The target was a hemerythrin-like domain-containing protein from Bacillales.

Target sequence: MSGPSLKKRDAHSSIHEAALNEARELRELFGKFLHEDQKEKATQVVEITIEHWESRTLKHAESEEEGLYKEIVEENNEMEKTVIQLTRDHDLMRRIVGEMKERLQTKEPDERMIMLIDSLIIIDEIHNEDEMNNLLSNSE

Starting minibinder sequence: MSEEELEAQLKIVREMRDILRARFGEEYEPVKRINEYINNNQGEPDFPGMISRQYRLVIIYLEASPGDTSRDIRLLREGWEEVEEVIR

Computed backbone of the complex, before any changes:
Amino acid sequence: MSGPSLKKRDAHSSIHEAALNEARELRELFGKFLHEDQKEKATQVVEITIEHWESRTLKHAESEEEGLYKEIVEENNEMEKTVIQLTRDHDLMRRIVGEMKERLQTKEPDERMIMLIDSLIIIDEIHNEDEMNNLLSNSE
Amino acid sequence: MSEEELEAQLKIVREMRDILRARFGEEYEPVKRINEYINNNQGEPDFPGMISRQYRLVIIYLEASPGDTSRDIRLLREGWEEVEEVIR
Repeated sequence: MSGPSLKKRDAHSSIHEAALNEARELRELFGKFLHEDQKEKATQVVEITIEHWESRTLKHAESEEEGLYKEIVEENNEMEKTVIQLTRDHDLMRRIVGEMKERLQTKEPDERMIMLIDSLIIIDEIHNEDEMNNLLSNSE
Repeated sequence: MSEEELEAQLKIVREMRDILRARFGEEYEPVKRINEYINNNQGEPDFPGMISRQYRLVIIYLEASPGDTSRDIRLLREGWEEVEEVIR
């Protein structure tokens, strides 16, 4: 189970899991400050969280859409439906980050912000599993 | 990113680790996370952003910690100013 295709999938999965771990740590810290009514620190953590999602996770998603996804469909047209579904996941995450940014401009962080961050994490978990199982695993 | 920029970022990352380790010990979760950054993320395209976010988080951790952390915060801010001058 150590062929080049498996190593490529392992490296890809490791990158995604590292980004998710950071998002989870930010989520826990945000929850802590919100629970303790430390609104300024909670706001600072949300700002960092938005930056993390935009600059790391969603930047990687953009790169996948512009490169890897197109290459996979070019080599195997049957994967087109799967790529569309995976791209939809990215679009949902972009919409959620957009709502987070808009709310932060007009409101102090609240329980809705927790729901938005948790939604991002859960969607990304499902997305990464689907990508590994349905897109990258059948290259053999 | 230039070798000069990378070296400046690794310097502040090690300083953050050393300060947190001295104050909270090796098993403190942020210390373990910073060690992971040093070992695993240097090739990451968003490495400068990750370090900037980690710096801001460490300041937040120190500000929220019991006891007087003002000296540690000052040292980190001075170190970060050096990083900003290099990557500017």

Nothing was measured in the lab; all structures and effects on binding were computed predictions.

## Step 1: p.Asp46Glu

Binder Asp46, a loop residue resting against target Ser55, was lengthened to glutamate. The predicted effect on affinity was detrimental. Glu46 only grazed target Ser55, Arg56 and Lys59, suggesting that the shorter side chain fitted this spot better. The starting sequence remained the working design.

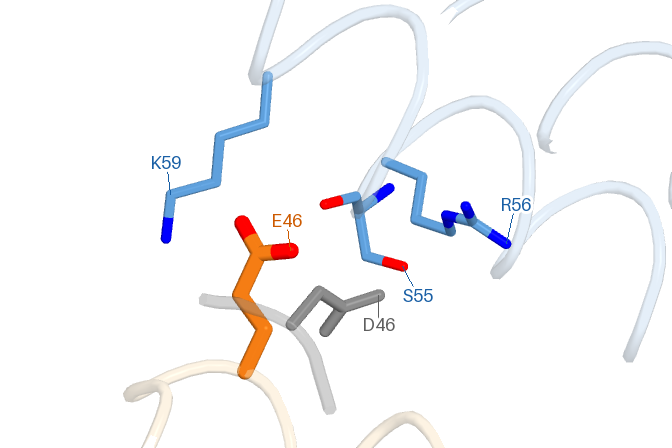
The p.Asp46Glu mutation, with the old side chain in gray, the new one in orange, and target Ser55, Arg56 and Lys59 in blue. The close-ups each come from a single predicted structure, whose polar contacts are dashed; the text counts only contacts that most of the models share.

## Step 2: p.Arg53Ser

Serine replaced binder Arg53, which lay on helix 3 against target Ile48, Glu51 and His52. In sum, this was a large predicted setback. No reliable binding pose emerged, probably because serine was too short to cover that surface.

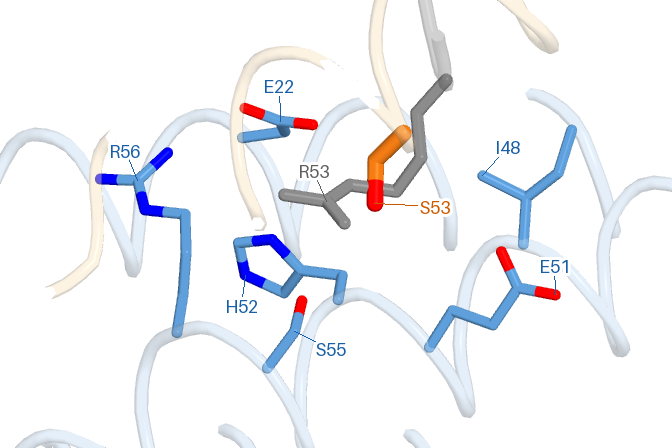
The p.Arg53Ser site with target Ile48, Glu51 and His52.

## Step 3: p.Arg33Leu and p.Asp46Glu

Binder Arg33 on helix 2, salt-bridged to target Glu25, became leucine, while Asp46, beside target Ser55, became glutamate. In modelled binding, the pair fell behind the working design. Leu33 still touched target Glu25 but could not pair with its charge. Glu46 met target Arg56 and bridged to Lys59, while the binder's own Arg56 lost target Ile48. The new salt bridge apparently did not offset the losses.

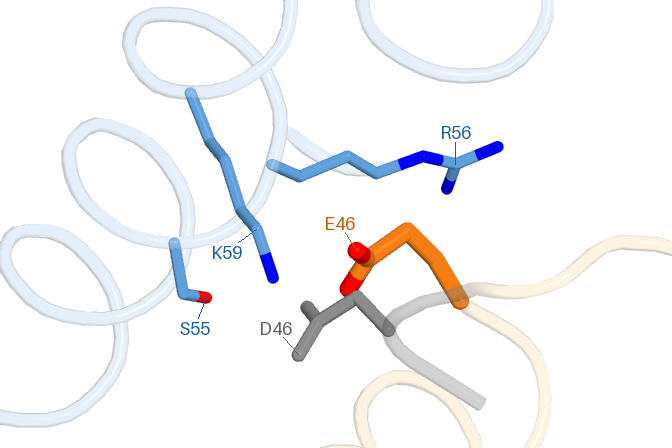
The p.Asp46Glu site with target Ser55, Arg56 and Lys59.

## Step 4: p.Arg56Tyr

Here tyrosine replaced binder Arg56, a helix 3 residue that leaned on target Ile48 and formed a salt bridge with Glu51. Predicted binding was greatly diminished. The complex could not be modelled with confidence, perhaps because a rigid, neutral ring could not replace the charge pair.

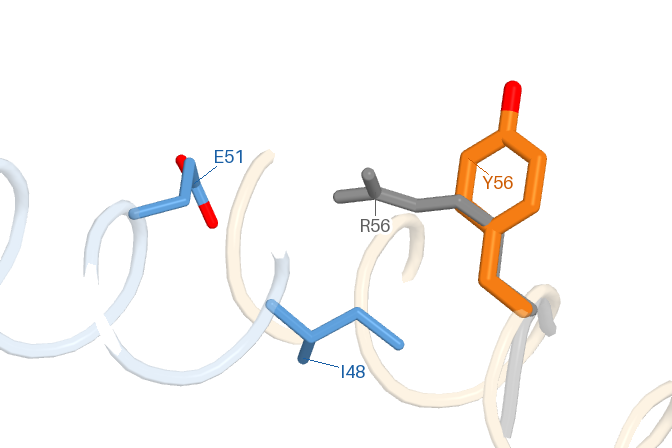
The p.Arg56Tyr site with target Ile48 and Glu51.

## Step 5: p.Glu29Gln

Binder Glu29 on helix 2, which had no persistent contact with the target, became glutamine. The expected effect on affinity was beneficial, and the mutation entered the working design. Gln29 settled against target Glu25 and hydrogen-bonded to it. The amide likely removed repulsion between two acids while supplying a hydrogen-bond donor.

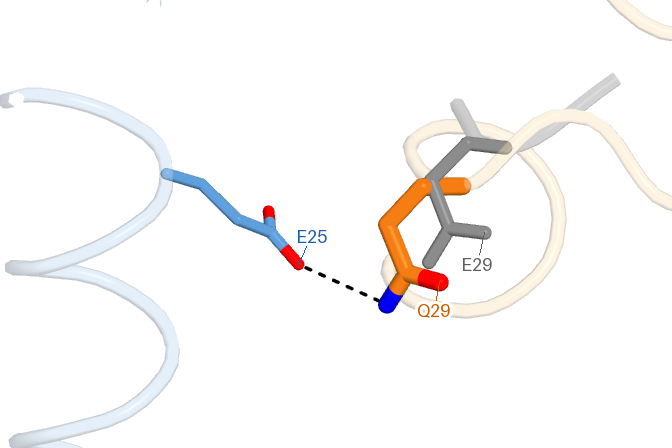
The p.Glu29Gln site with target Glu25.

## Step 6: p.Leu57Phe

Binder Leu57 on helix 3, nestled against target Leu26 and Ile48, became phenylalanine. The prediction amounted to a major setback. Phe57 touched target Leu29 instead of those two, so the ring probably fitted the hydrophobic patch poorly. A new salt bridge from binder Arg53 to target Glu22 did not rescue it.

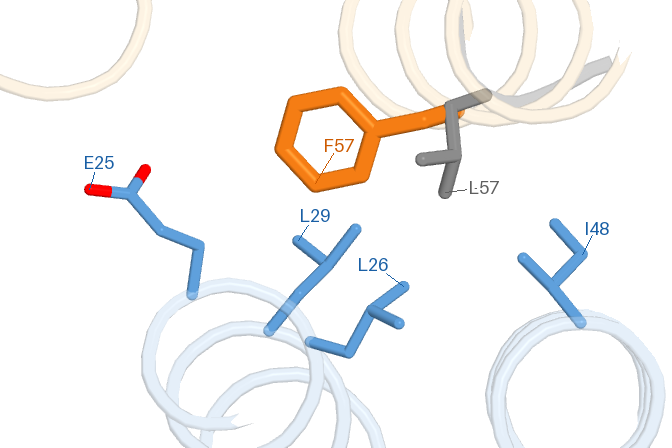
The p.Leu57Phe site with target Leu26, Leu29 and Ile48.

## Step 7: p.Arg53Ala

Alanine replaced binder Arg53, which in the working design covered target Ile48, Glu51 and His52 and hydrogen-bonded to Ser55. For computed binding, this was a long way backward. As with serine, no dependable pose was found, again suggesting that a small residue left too much uncovered.

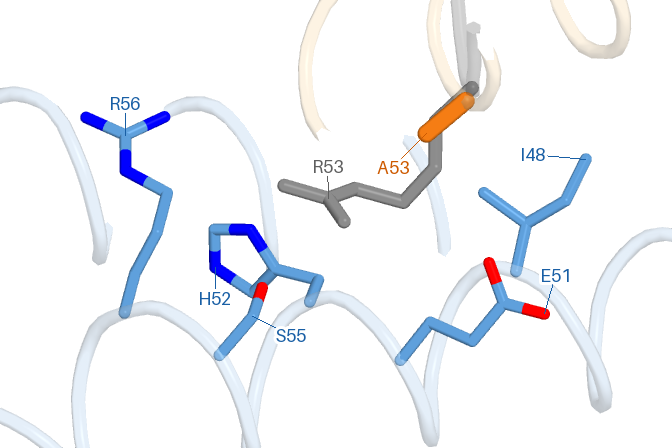
The p.Arg53Ala site with target Ile48, Glu51, His52 and Ser55.

## Step 8: p.Asp46Arg

This step put arginine in place of binder Asp46, then hydrogen-bonded to target Ser55. Modelled binding was sharply reduced. Arg46 found no lasting partner, and binder Tyr37 lost its hydrogen bond to target Glu22. Together with the glutamate result, this suggested that the loop needed a short hydrogen-bond acceptor.

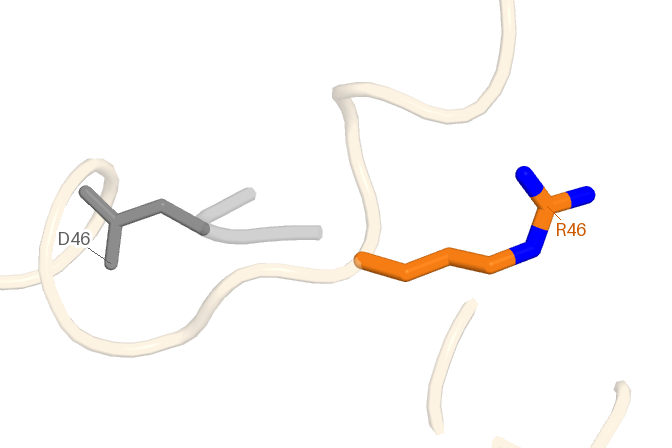
The p.Asp46Arg site, with the old binder laid onto the new pose.

## Step 9: p.Arg33Asp

Binder Arg33, which touched target Glu22 and bridged to Glu25, became aspartate. The predicted effect on affinity was strongly detrimental. Asp33 made no stable contact, and binder Tyr37 lost its hydrogen bond to target Glu22, which paired with binder Arg53 instead. The two target glutamates probably repelled the new acid.

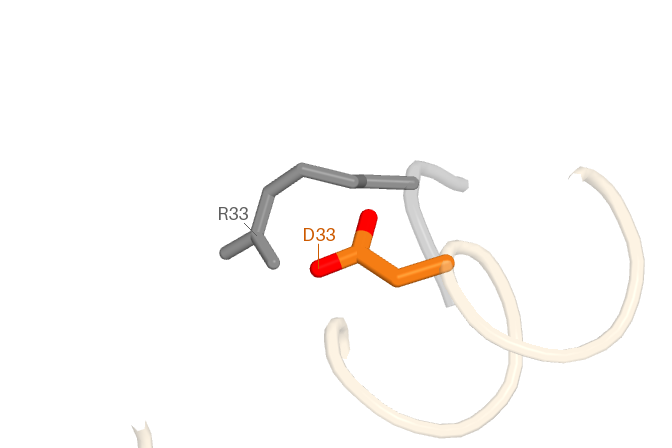
The p.Arg33Asp site, with the old binder superimposed on the new pose.

## Step 10: p.Val13Leu and p.Ile51Val

Binder Val13 on helix 1 became leucine, and Ile51 on helix 3 became valine; neither had engaged the target consistently. Overall, the pair was a predicted improvement, and both mutations joined the working design. The new residues made no regular target contact either, so the contacts did not explain the gain, and neither mutation could be credited alone.

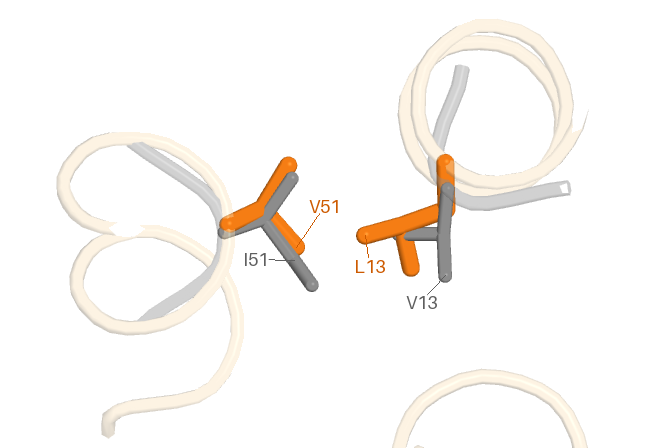
The p.Val13Leu and p.Ile51Val sites in the binder.

## Step 11: p.Arg33Ser and p.Arg53Lys

Serine replaced binder Arg33, next to target Glu22 and Glu25, and lysine replaced Arg53, which spanned target Ile48, Glu51, His52 and Ser55. In predicted binding, the variant fell far behind the working design. Ser33 hydrogen-bonded to target Glu25, but binder Gln29 no longer did. Lys53 kept target Ile48 and His52 and bridged to Glu22, yet sat near the positive target Arg56. That repulsion and the lost Glu25 salt bridge may both have contributed.

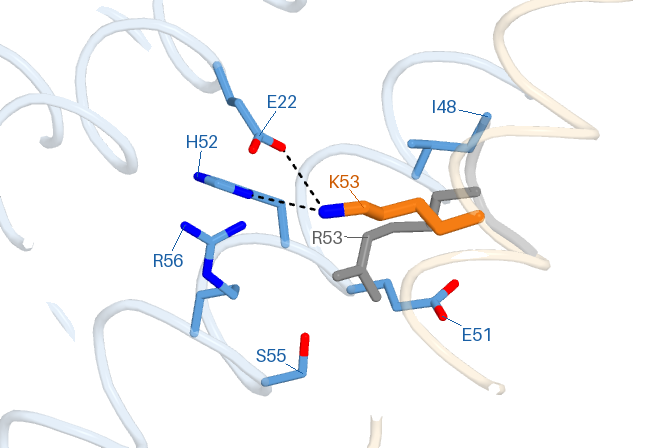
The p.Arg53Lys site with target Glu22, Ile48, His52 and Arg56.

## Step 12: p.Tyr61Leu

Here binder Tyr61 on helix 3, in contact with target Leu29, became leucine. Computed binding was enhanced, and the mutation was carried forward. Leu61 kept the same partner, and binder Gln29 regained close contact with target Glu25. A smaller, purely nonpolar side chain may have suited target Leu29 better, although the contacts changed little.

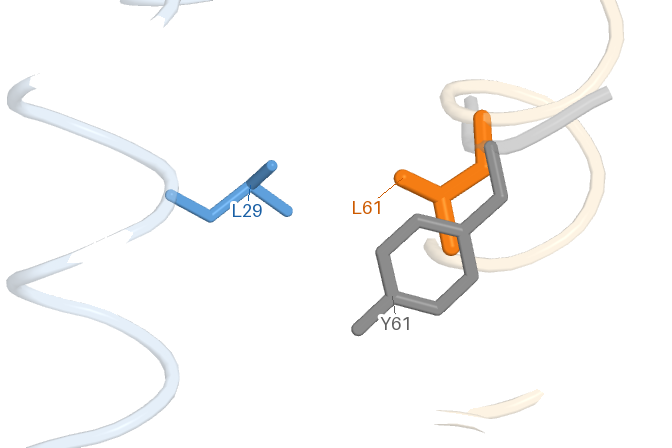
The p.Tyr61Leu site with target Leu29.

## Step 13: p.Arg53Trp and p.Leu57Ile

Binder Arg53, lying across target Ile48, Glu51, His52 and Ser55, became tryptophan, and Leu57, against target Leu26, Leu29 and Ile48, became isoleucine. The expected effect on affinity was severely detrimental. Ile57 retained leucine's partners, whereas Trp53 traded target Glu51 and Ser55 for Glu22 and Leu26. Binder Asp46 lost its bond to target Ser55, and binder Met50 left target Arg56. The disruption near position 53 was a plausible cause, but the two mutations were not separated.

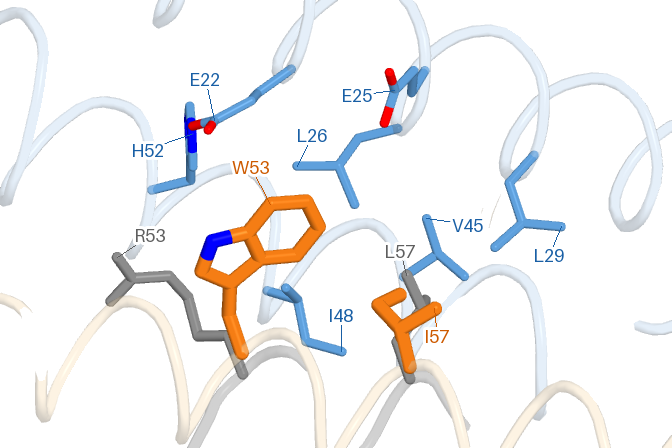
The p.Arg53Trp and p.Leu57Ile sites with target Glu22, Leu26, Leu29, Ile48 and His52.

## Step 14: p.Arg53Tyr

Tyrosine took the place of binder Arg53 against target Ile48, Glu51, His52 and Ser55. The result was a large computed setback. Tyr53 stayed on target Ile48 and hydrogen-bonded to Glu22 and His52, but the binder shifted and its Gln29 parted from target Glu25. The ring apparently could not be accommodated without disturbing other contacts.

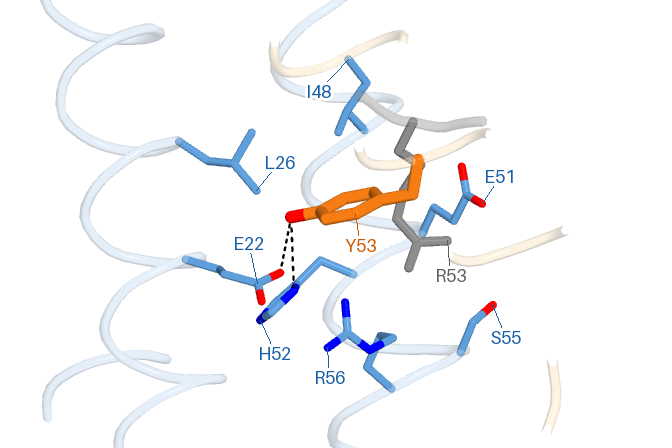
The p.Arg53Tyr site with target Glu22, Ile48 and His52.

## Step 15: p.Arg33His and p.Arg53Trp

Binder Arg33, salt-bridged to target Glu25, became histidine, and Arg53, spanning target Ile48, Glu51, His52 and Ser55, became tryptophan. In modelled binding, this was a long retreat from the working design. His33 hydrogen-bonded to target Glu25 and Trp53 kept arginine's partners, though binder Asp46 lost its bond to target Ser55 and binder Ile60 left target Lys41. Removing two positive charges near target glutamates may have mattered more than preserving neighbors.

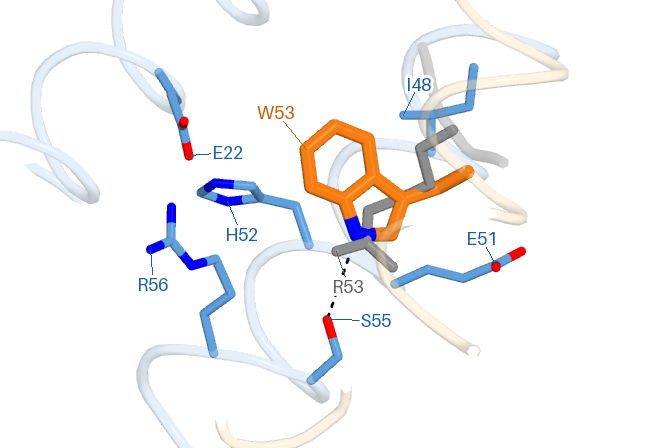
The p.Arg53Trp site with target Ile48, Glu51, His52 and Ser55.

## Step 16: p.Arg56Ser

This step shortened binder Arg56, the partner of target Ile48 and Glu51, to serine. Predicted binding was much weakened. Ser56 merely brushed target Ile48, the salt bridge was gone, and binder Asp46 and Arg53 lost their bonds to target Ser55. As with tyrosine, the result suggested a need for both reach and positive charge.

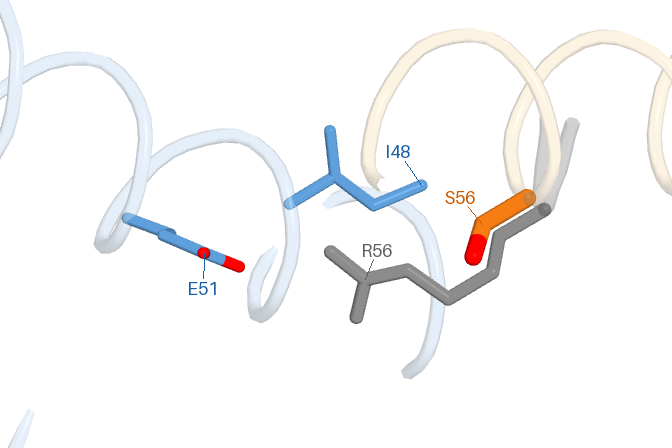
The p.Arg56Ser site with target Ile48 and Glu51.

## Step 17: p.Arg53Met and p.Leu57Glu

Methionine replaced binder Arg53, which met target Ile48, Glu51, His52 and Ser55, and glutamate replaced Leu57, which met target Leu26, Leu29 and Ile48. The computed effect on affinity was highly detrimental. Met53 kept arginine's packing without the hydrogen bond. Glu57 held only target Leu26 and approached the acidic Glu22 and Glu25. Both mutations probably made the binder less complementary to this negative surface.

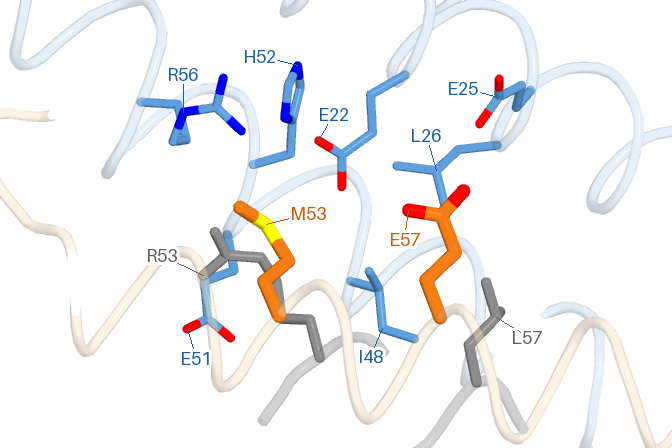
The p.Arg53Met and p.Leu57Glu sites with target Glu22, Glu25, Leu26, Ile48, Glu51 and His52.

## Step 18: p.Ile60Ser

Binder Ile60 on helix 3, seated against target Phe33, Lys41 and Gln44, became serine. This amounted to a predicted setback. Ser60 only skimmed target Leu29, Phe33, Val45 and Ile48, and binder Gln29 and Tyr37 lost their hydrogen bonds to target Glu25 and Glu22. A small polar residue likely left this largely nonpolar site underfilled.

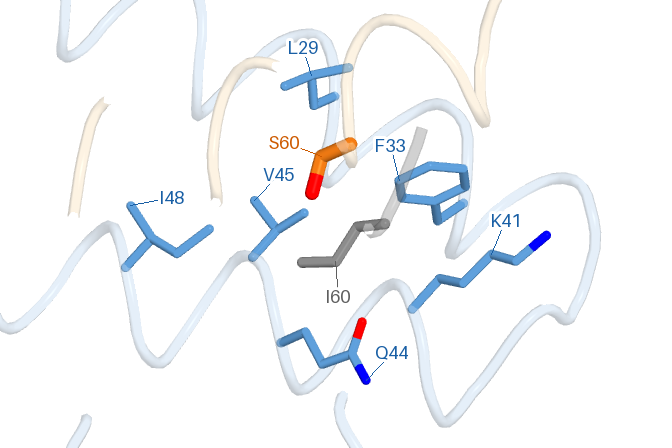
The p.Ile60Ser site with target Leu29, Phe33, Lys41, Gln44, Val45 and Ile48.

## The final design

The best design of the series carried p.Val13Leu, p.Glu29Gln, p.Ile51Val and p.Tyr61Leu. It was predicted to bind far better than the start, with a confidently modelled interface.

Final sequence: MSEEELEAQLKILREMRDILRARFGEEYQPVKRINEYINNNQGEPDFPGMVSRQYRLVIILLEASPGDTSRDIRLLREGWEEVEEVIR

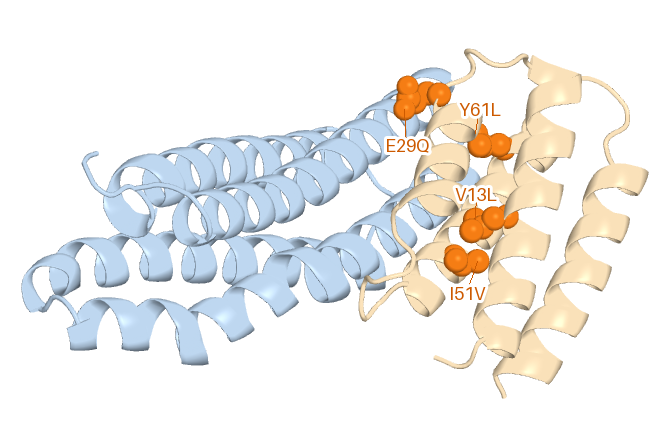
The final complex, with the target in pale blue, the binder in pale orange, and side chains that differ from the start as orange spheres.

## What the predictions favored

On binder helix 3, the predictions favored arginines at 53 and 56, both lying against target Ile48 and reaching Glu51. Every variant that replaced either fared far worse. Further along, they favored aliphatic side chains at binder Leu57, Ile60 and Leu61, covering target Leu26, Leu29, Phe33 and Ile48.

Opposite target Glu22 and Glu25, they favored a neutral donor at binder position 29 and arginine at 33, while the short loop residue Asp46 suited target Ser55. Binder Tyr37, Met50, Glu63 and Ala64 completed the interface at target Glu22, Arg56, Lys41 and Phe33, respectively, but were never varied.

The predictions argued against acids facing target Glu22 and Glu25 and, in the binder, against longer residues at 46, small or aromatic residues at 53 and 56, a bulky ring at 57, and a small polar residue at 60.